A phenylalanine on one of the target's helices, surrounded by leucine, valine, glutamine and lysine, marks the site addressed by this 80-residue minibinder. The target is a MAE-28990/MAE-18760-like HEPN domain-containing protein from Brasilonema, or possibly one domain of it. All structures and binding effects described here are computed, and none is measured.

Target sequence: MVNTVLLDFKTRVQEVDGYFIFLESLIKEKAKLAFFDSDGEYQLKNLDSELVKTLKANGFLLLYNLVESTMRNAIEAIYDEFRSTGVCFDKIKPKIRITILQSVQNFFKNDSAKNLHSKITQISIDIITATFEREKIFSGNVDAKVIRDIADKYGFSHCTDCSQTKNGQNLLVVREIRNDLAHGIKSFEEVGRDKTIDDLLEIKKEVIEYLRQILQNIQKYLDNKEYLDLSVCNS

Starting binder: GPPLYINIPVEVRLDGKEPSPVRIIFDLVRGRLRFTINGREYDPDDDDDDDDDDELEEIRREAFRLALDYIDEERERLRR

Here is the predicted structure of the unmutated complex.
């Protein structure tokens, strides 16, 4: 199951890398646009500097999408592990059981569900997974602190090699810039003006490496079944 | 225990009636929730239009209300 998450991550990283490699080349090679106009005449045009600023700002949107999709897929893989291995609920770590029980309790507190609970076949179990993780992740709030809180909740390591990842500090930068762009607080040109291509490449490298190491931690967690409460597994 | 089942046992007490033990079972693997009332499992697919069964519906509603208390108590127990 985590192999699918790792394959999807690699595919998304290739897409992000392709964008950033192209952008780096545009800027550092001082690339020009070559085309034939409507009269068939060859034209060679300098890239508009405002467009280049916009392209730099778009890099943050791609990075935030990578962060959110990676973490969504990783959390889903944890629940897929529970389903596929048939783990007993009573054998799961207490913090995870509390989280699942909160989702179940939220189902019972829904006024429409109270009026419809006699029609039990209309309830999708996927609401448990989606309710307590998707609302947090899909609100545009994923950064290293959220990932650490999730790691503590599920019991996987959030430790990374700080020399490569800066403990995910750049995930906060990415989230804040994405939110500034989405809410109109900053224009794309303002963001692109404030960051050099080398700044963007450093941020990309650290974000990707942080996510890779978190996924490695989650892989170890699943392989070693670290979601189990070993204190109740002895007879 | 069965895999990924959450069993919520409650006892429904209606005025003038014997207590009805109810089990609410979340089957997280199949995405289903099942009921047993007095040890009898109800098949939700056979429940066509029984809104007129007021006692059964009252037992279901009271069982869900009691389940909230059970979950609160279980969450507190797990925090210790």
């Amino acid at each position: 199951m985590v192999n699918t998450v790792l394959l999807d991550f690699k595919t998304r990283v290739q897409e992000v890398d392709g964008y950033f490699i192209f952008l780096e080349s545009l800027i550092k090679e001082k690339a020009k646009l070559a085309f034939f106009d409507s009269d068939g005449e060859y034209q060679l045009k300098n890239l508009d500097s405002e467009l280049v600023k916009t392209l730099k700002a778009n890099g943050f949107l791609l990075l935030y999408n990578l962060v959110e999709s990676t973490m969504r897929n990783a959390i889903e893989a944890i629940y897929d592990e529970f389903r596929s291995t048939g783990v007993c609920f009573d054998k799961i770590k207490p913090k995870i059981r509390i989280t699942i029980l909160q989702s179940v309790q939220n189902f019972f507190k829904n006024d429409s569900a109270k009026n419809l609970h006699s029609k039990i076949t209309q309830i999708s179990i996927d609401i448990i997974t989606a309710t307590f993780e998707r609302e947090k992740i899909f609100s545009g709030n994923v950064d290293a602190k959220v990932i650490r809180d999730i790691a503590d909740k599920y019991g996987f390591s959030h430790c990374t090699d700080c020399s490569q990842t800066k403990n995910g500090q750049n995930l906060l930068v990415v989230r804040e810039i994405r939110n500034d762009l989405a809410h109109g607080i900053k224009s794309f040109e303002e963001v692109g003006r404030d960051k050099t291509i080398d700044d963007l490449l450093e941020i990309k490298k650290e974000v990707i490496e942080y996510l890779r190491q978190i996924l490695q931690n989650i892989q170890k967690y699943l392989d070693n079944k670290e979601y189990l409460d070993l204190s109740v597994c002895n007879s | 225990g069965p895999p990924l089942y959450i069993n919520i046992p409650v006892e429904v007490r209606l005025d003038g009636k014997e207590p009805s033990p109810v089990r609410i079972i979340f089957d997280l693997v199949r995405g289903r929730l099942r009921f047993t009332i007095n040890g009898r499992e109800y098949d939700p697919d056979d429940d066509d239009d029984d809104d007129d069964d007021d006692e059964l519906e009252e037992i279901r509603r009271e069982a869900f209300r009691l389940a909230l208390d059970y979950i609160d108590e279980e969450r507190e127990r797990l925090r210790r």

Each step makes one or more swaps in the parent, the best binder so far, and is compared with it. Swaps are always in the binder, and the residues they touch belong to the target.

Step 1 is I6V+L33H+F64L. The binder's Ile6 rests on target Phe89 and Leu101, Leu33 on Ile120, and Phe64 on Phe108. The combination is predicted to weaken binding greatly, with no reliable pose. Shrinking two hydrophobic side chains and making a third polar may remove too much packing.

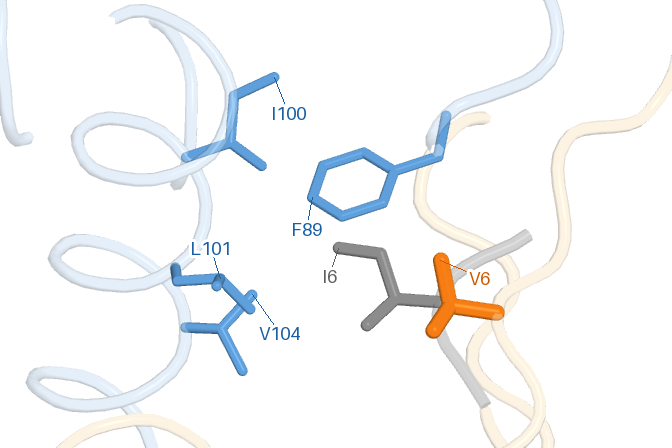
I6V on the parent's pose near Phe89, Ile100, Leu101 and Val104, with the old side chain gray, the new one orange and target residues blue. In every panel, a dashed line is a polar contact in that particular model; only those that persist from model to model count as bonds in the text.

Step 2, D27W, replaces a second-strand aspartate that has no stable target contact. Should it be made, recognition of the target is expected to deteriorate sharply. No dependable pose emerges, and the contacts do not explain why.

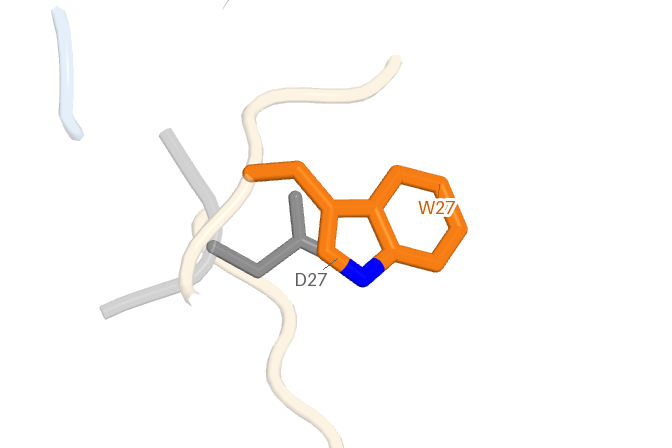
D27W, with no target residue near enough to draw.

In step 3, L28Y+R61N+L68Y, loop residue Leu28 starts against Ile125 and helical Leu68 against Phe108 and Lys109, while Arg61 has no regular partner. This variant loses much of its predicted affinity and cannot be placed with confidence. Either tyrosine may be too bulky for a leucine's space.

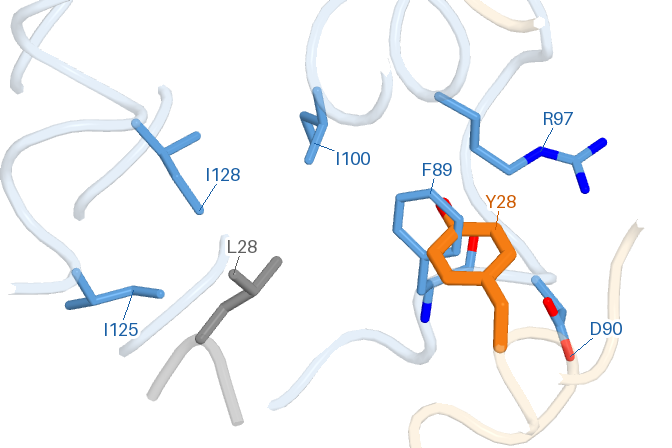
L28Y on the parent's pose near Phe89, Arg97, Ile100 and Ile125.

Step 4 is I24V+V29A+L78F. Ile24 grazes Phe108, Val29 grazes Arg83, and Leu78 on the binder helix lies against Pro94, Arg97 and Ile98. The set severely weakens modelled binding and leaves the pose uncertain. Crowding by the new ring or lost packing at position 24 could be responsible.

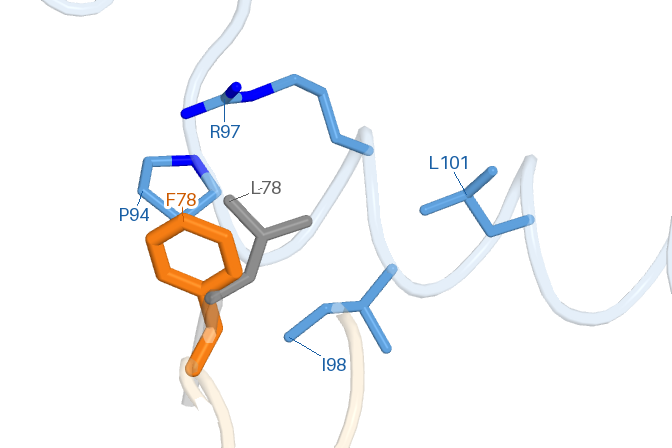
L78F on the parent's pose beside Pro94, Arg97, Ile98 and Leu101.

Step 5, F26W+A67Q+L68P, alters three neighbors of target Phe108, of which Phe26 also meets Val104 and Phe107, and Leu68 meets Lys109. With these swaps, predicted recognition deteriorates steeply, and no trustworthy complex forms. Proline probably disrupts the binder helix, and both other replacements need extra room.

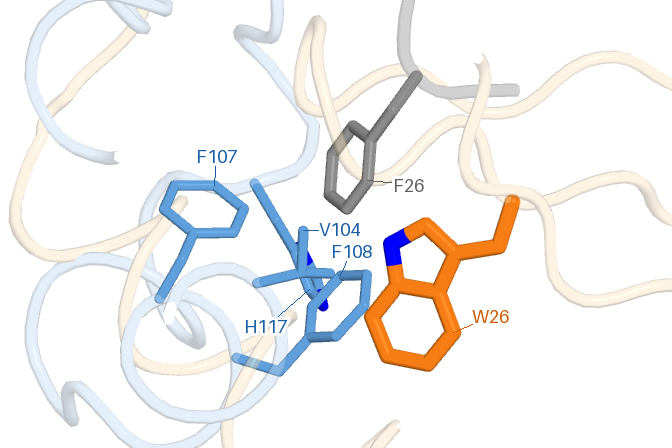
F26W on the parent's pose near Val104, Phe107, Phe108 and His117.

Step 6 is L4Q+G31F+E74Y. Leu4 touches Phe82 and Arg83 and makes a backbone hydrogen bond with Val87, Gly31 skims Ile123 and Ile125, and Glu74 leans on Leu101. The variant is computed to lose a great deal of affinity, with no settled pose. A polar amide beside Phe82 is one possible cause.

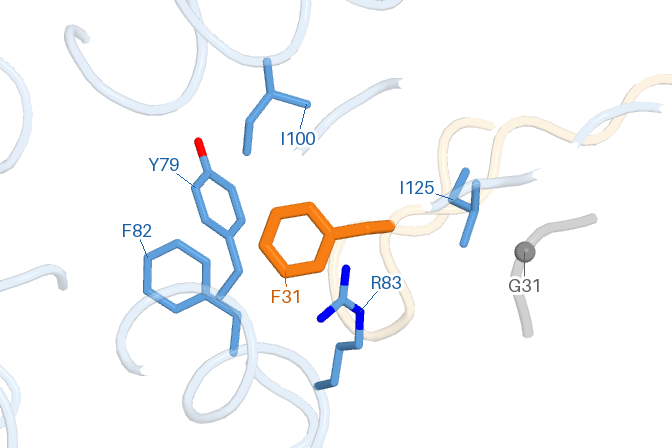
G31F on the parent's pose near target Tyr79, Phe82, Arg83 and Ile125.

Step 7, L68I, changes only the helical leucine that lies on Phe108 and Lys109. It improves predicted binding and is carried forward. Ile68 keeps both partners and adds packing and a backbone hydrogen bond with Gln105, while the binder's Ile8 reaches Phe108 and its Leu33 reaches Phe107. Branching nearer the backbone seems to fit the two helices together better.

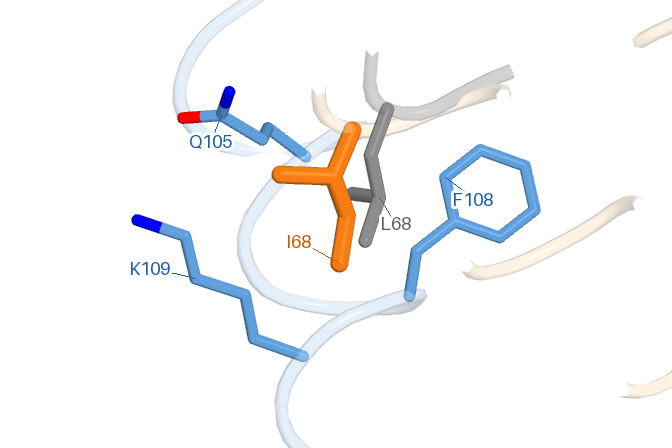
L68I beside Gln105, Phe108 and Lys109.

Step 8 is Y5R+I6R+F64L. In the first strand, Tyr5 brushes Phe89 and Ile6 rests on it, while Phe64 now contacts Phe107, Phe108, Asp111 and Leu116. Should these swaps be made, recognition is predicted to deteriorate badly. No credible pose remains, perhaps because two charges arrive beside hydrophobic Phe89.

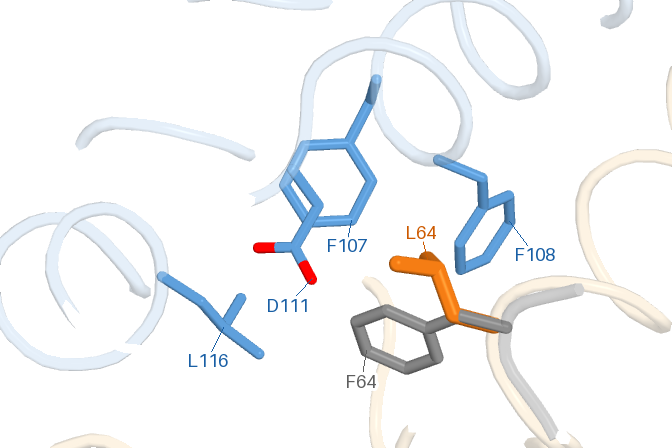
F64L on the parent's pose near Phe107, Phe108, Asp111 and Leu116.

In step 9, P3A+A67L, the outgoing Pro3 sits on Gly86 and Ala67 on Phe108. The variant suffers a large loss of modelled affinity and has no reliable placement. Leucine may overfill the gap at Phe108, or alanine may loosen the binder's N-terminal loop.

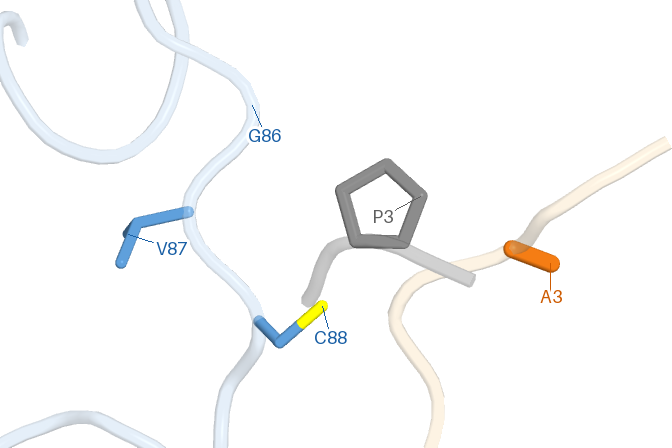
P3A on the parent's pose near Gly86, Val87 and Cys88.

Step 10 is I24V+R60K. Ile24 contacts Phe108, and helical Arg60 forms a salt bridge with Asp111 and touches Leu116. The pair is expected to weaken binding greatly. Neither new residue holds a target contact, and the binder's Phe26 loses Phe107 and Ile127. These conservative swaps probably cost reach, though their effects cannot be separated.

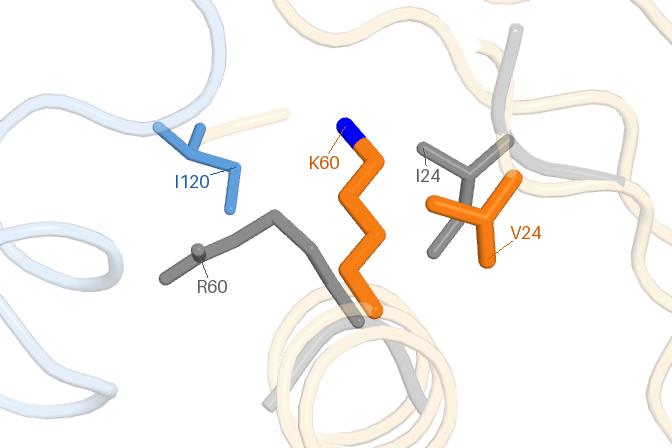
R60K and I24V near Ile120, with the old binder laid onto the new pose.

Step 11, L4Y+P44E, replaces Leu4, which touches Phe82 and bonds to the Val87 backbone, and loop residue Pro44, which lies on Ile120. Once they are swapped, computed recognition deteriorates. Tyr4 spreads over Phe82, Val87, Cys88, Phe89 and Ile92 but lacks the backbone bond, and Glu44 only grazes Thr121. The lost bond or the uncovered Ile120 may outweigh the added packing.

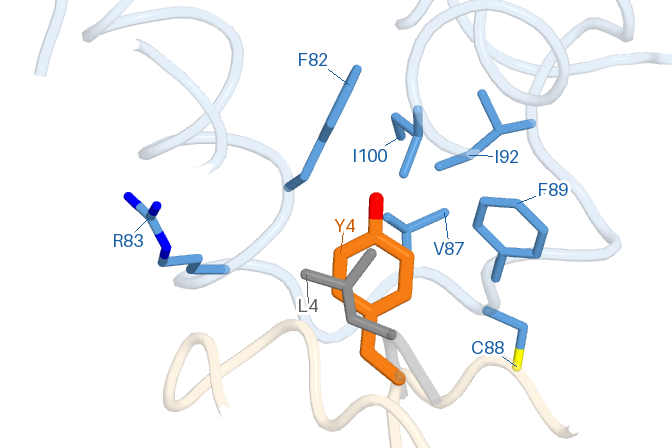
L4Y among Phe82, Val87, Cys88, Phe89 and Ile92.

Step 12, F26E, removes a second-strand ring that contacts Val104, Phe107, Phe108 and Ile127. The variant loses predicted affinity heavily and yields no convincing pose. This hydrophobic patch likely cannot compensate for burying a carboxylate.

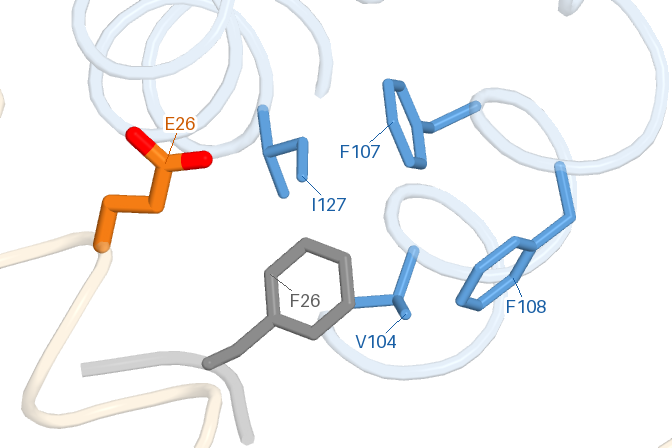
F26E on the parent's pose near Val104, Phe107, Phe108 and Ile127.

Step 13 is L4F+F64I. Leu4 still meets Phe82 and Val87, and Phe64 spans Phe107, Phe108, Asp111 and Leu116. The pair improves modelled binding and becomes the parent. Phe4 nestles among Phe82, Val87, Phe89, Ile92 and Ile100, whereas Ile64 keeps only Phe108. Fuller occupation of the hydrophobic pocket is a plausible reason, although neither swap is tested alone.

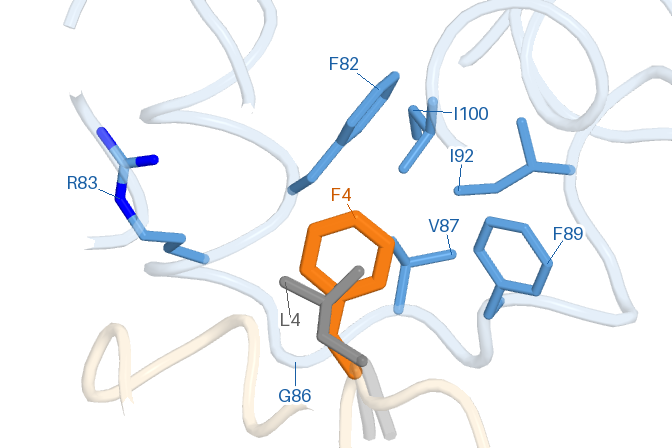
L4F among Phe82, Val87, Phe89, Ile92 and Ile100.

Step 14 is Y5A+D49Y+R75I. Tyr5 skims Phe89, loop residue Asp49 has no steady partner, and helical Arg75 touches Leu101 and Gln102 and hydrogen-bonds to Gln105. Should all three be made, recognition is predicted to improve, so they are kept. The pose shifts, Ile75 lies on Ile98, Leu101 and Gln102, and the binder's Phe4 gains the backbone bond with Val87. Ala5 and Tyr49 add no contact. Isoleucine may suit this largely aliphatic stretch, but the credit cannot be assigned.

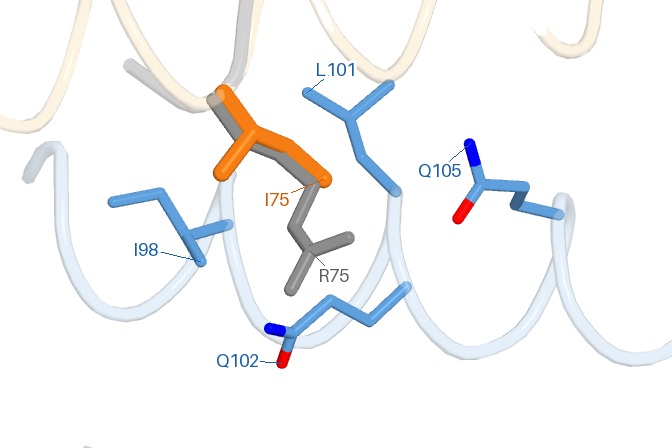
R75I beside Ile98, Leu101, Gln102 and Gln105.

Step 15, F4S, replaces the residue now set against Phe82, Arg83, Ile92 and Ile100 and bonded to Val87. The variant is computed to lose affinity. Ser4 merely brushes Val87 and Phe89, and the binder's distant Asp51 loses a salt bridge with Lys119. This single swap suggests that the pocket needs hydrophobic bulk.

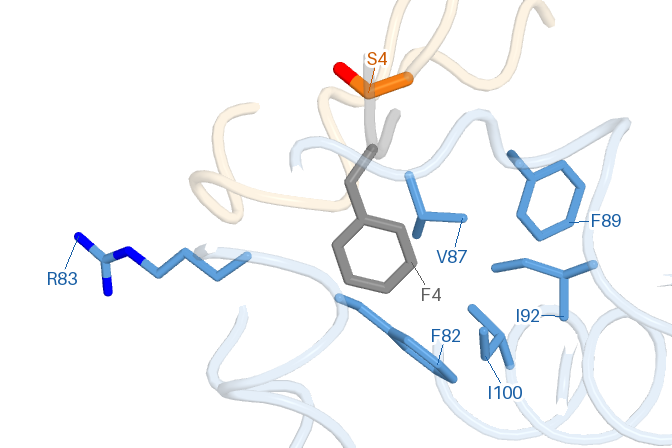
F4S near Phe82, Arg83, Val87, Phe89, Ile92 and Ile100.

In step 16, V29A+I71L, Val29 begins on Arg83 and helical Ile71 on Leu101 and Gln105. The pair has essentially no effect on predicted binding, and the parent stands. Ala29 retains Arg83 and Leu71 adds Val104 and Phe108, but the binder's Ile75 loses Ile98 and its Arg61 loses Ile120. Gains and losses may cancel.

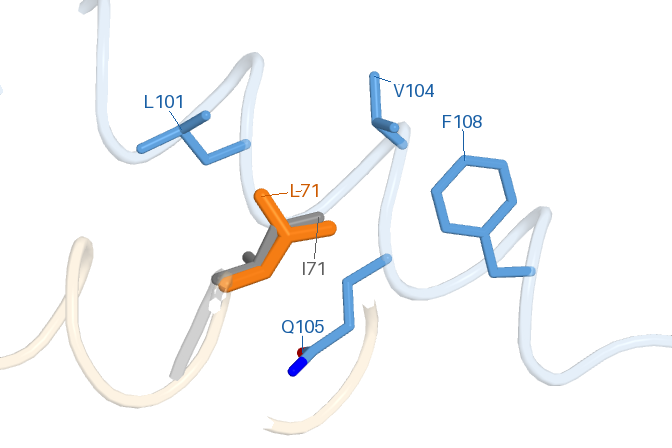
I71L beside Leu101, Val104, Gln105 and Phe108.

Step 17 is R30L+G31Y+R60Q. Arg30 has no regular partner, Gly31 makes backbone hydrogen bonds with Ser124 and Ile125, and Arg60 now rests on Ile120 and Thr121. With these swaps, recognition is expected to continue about unaltered, and they are not retained. Tyr31 instead packs and hydrogen-bonds with Arg83, which may offset the losses, while Leu30 and Gln60 hold no contact. Position 31 can apparently accept a ring in this parent, so Phe31 need not explain step 6.

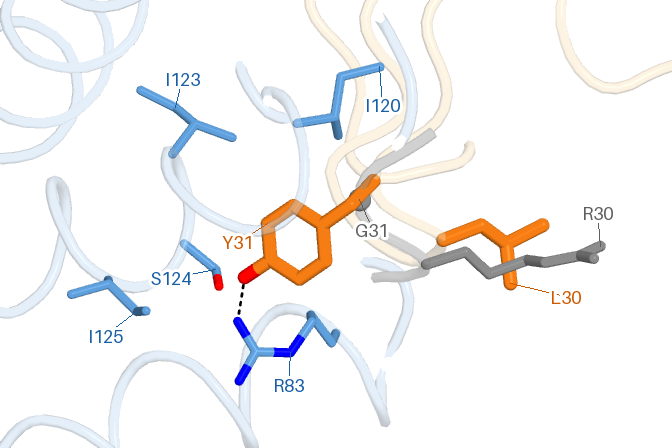
G31Y and R30L near Arg83, Ile123, Ser124 and Ile125.

Step 18 is F26Y+R32Q+R61Y. Phe26 touches Val104 and Ile125, Arg32 touches Ser124, and Arg61 lies on Ile120 and hydrogen-bonds to the backbone of Leu116 and Ser118. The variant roughly keeps its predicted affinity and does not replace the parent. Tyr26 retains Val104, Gln32 grazes Ile123, and Tyr61 moves to Ala113. A new backbone bond between the binder's Pro3 and target Phe89 may help balance the lost ones.

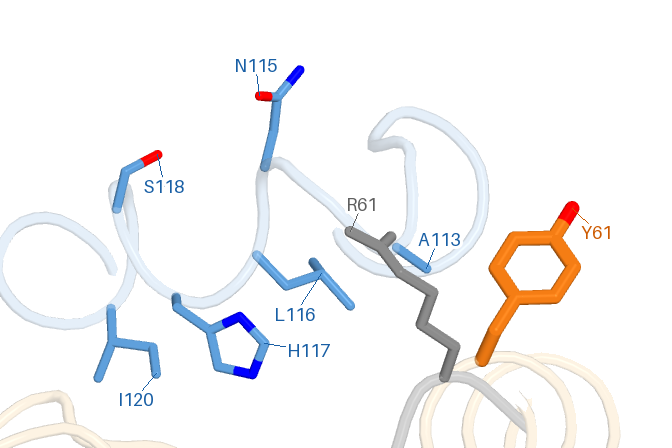
R61Y near Ala113, Leu116, Ser118 and Ile120.

The best design overall is that of step 14, which carries L4F+Y5A+D49Y+F64I+L68I+R75I. It is predicted to bind far better than the start, with a confidently modelled interface.

Final binder: GPPFAINIPVEVRLDGKEPSPVRIIFDLVRGRLRFTINGREYDPDDDDYDDDDDELEEIRREAIRLAIDYIDEEIERLRR

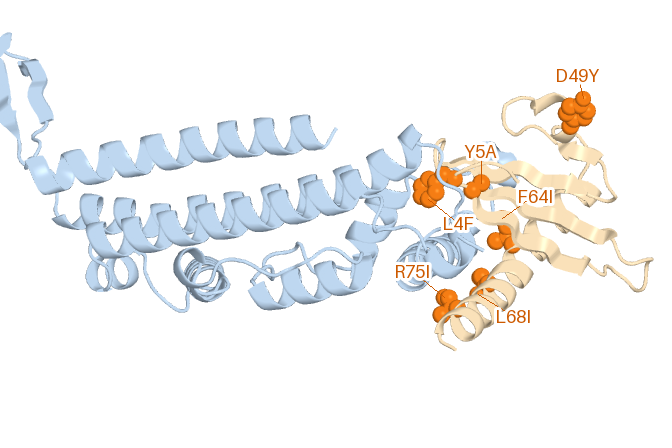
The whole final complex, with the target pale blue, the binder pale orange and side chains that differ from the start as orange spheres.

For this target, the predictions favor hydrophobic packing in two regions. The pocket formed by target Phe82, Ile92 and Ile100 prefers a large nonpolar residue at binder position 4, with phenylalanine the best tried and Ile6 nearby on Phe89 and Leu101. The target helix from Ile98 to Lys109 favors branched aliphatic residues at binder positions 64, 68, 71, 75 and 78, with the clearest evidence for Ile68, and a phenylalanine or tyrosine at position 26 against Val104. The polar contacts of the binder's Gly31, Arg60 and Arg61 appear more negotiable in the final pose.

The predictions disfavor a charge at position 26, a small polar residue at position 4 and tryptophan at position 27. More tentatively, since these come only in combinations, they argue against proline or tyrosine at 68, enlarging Ala67, and shrinking or charging Ile6.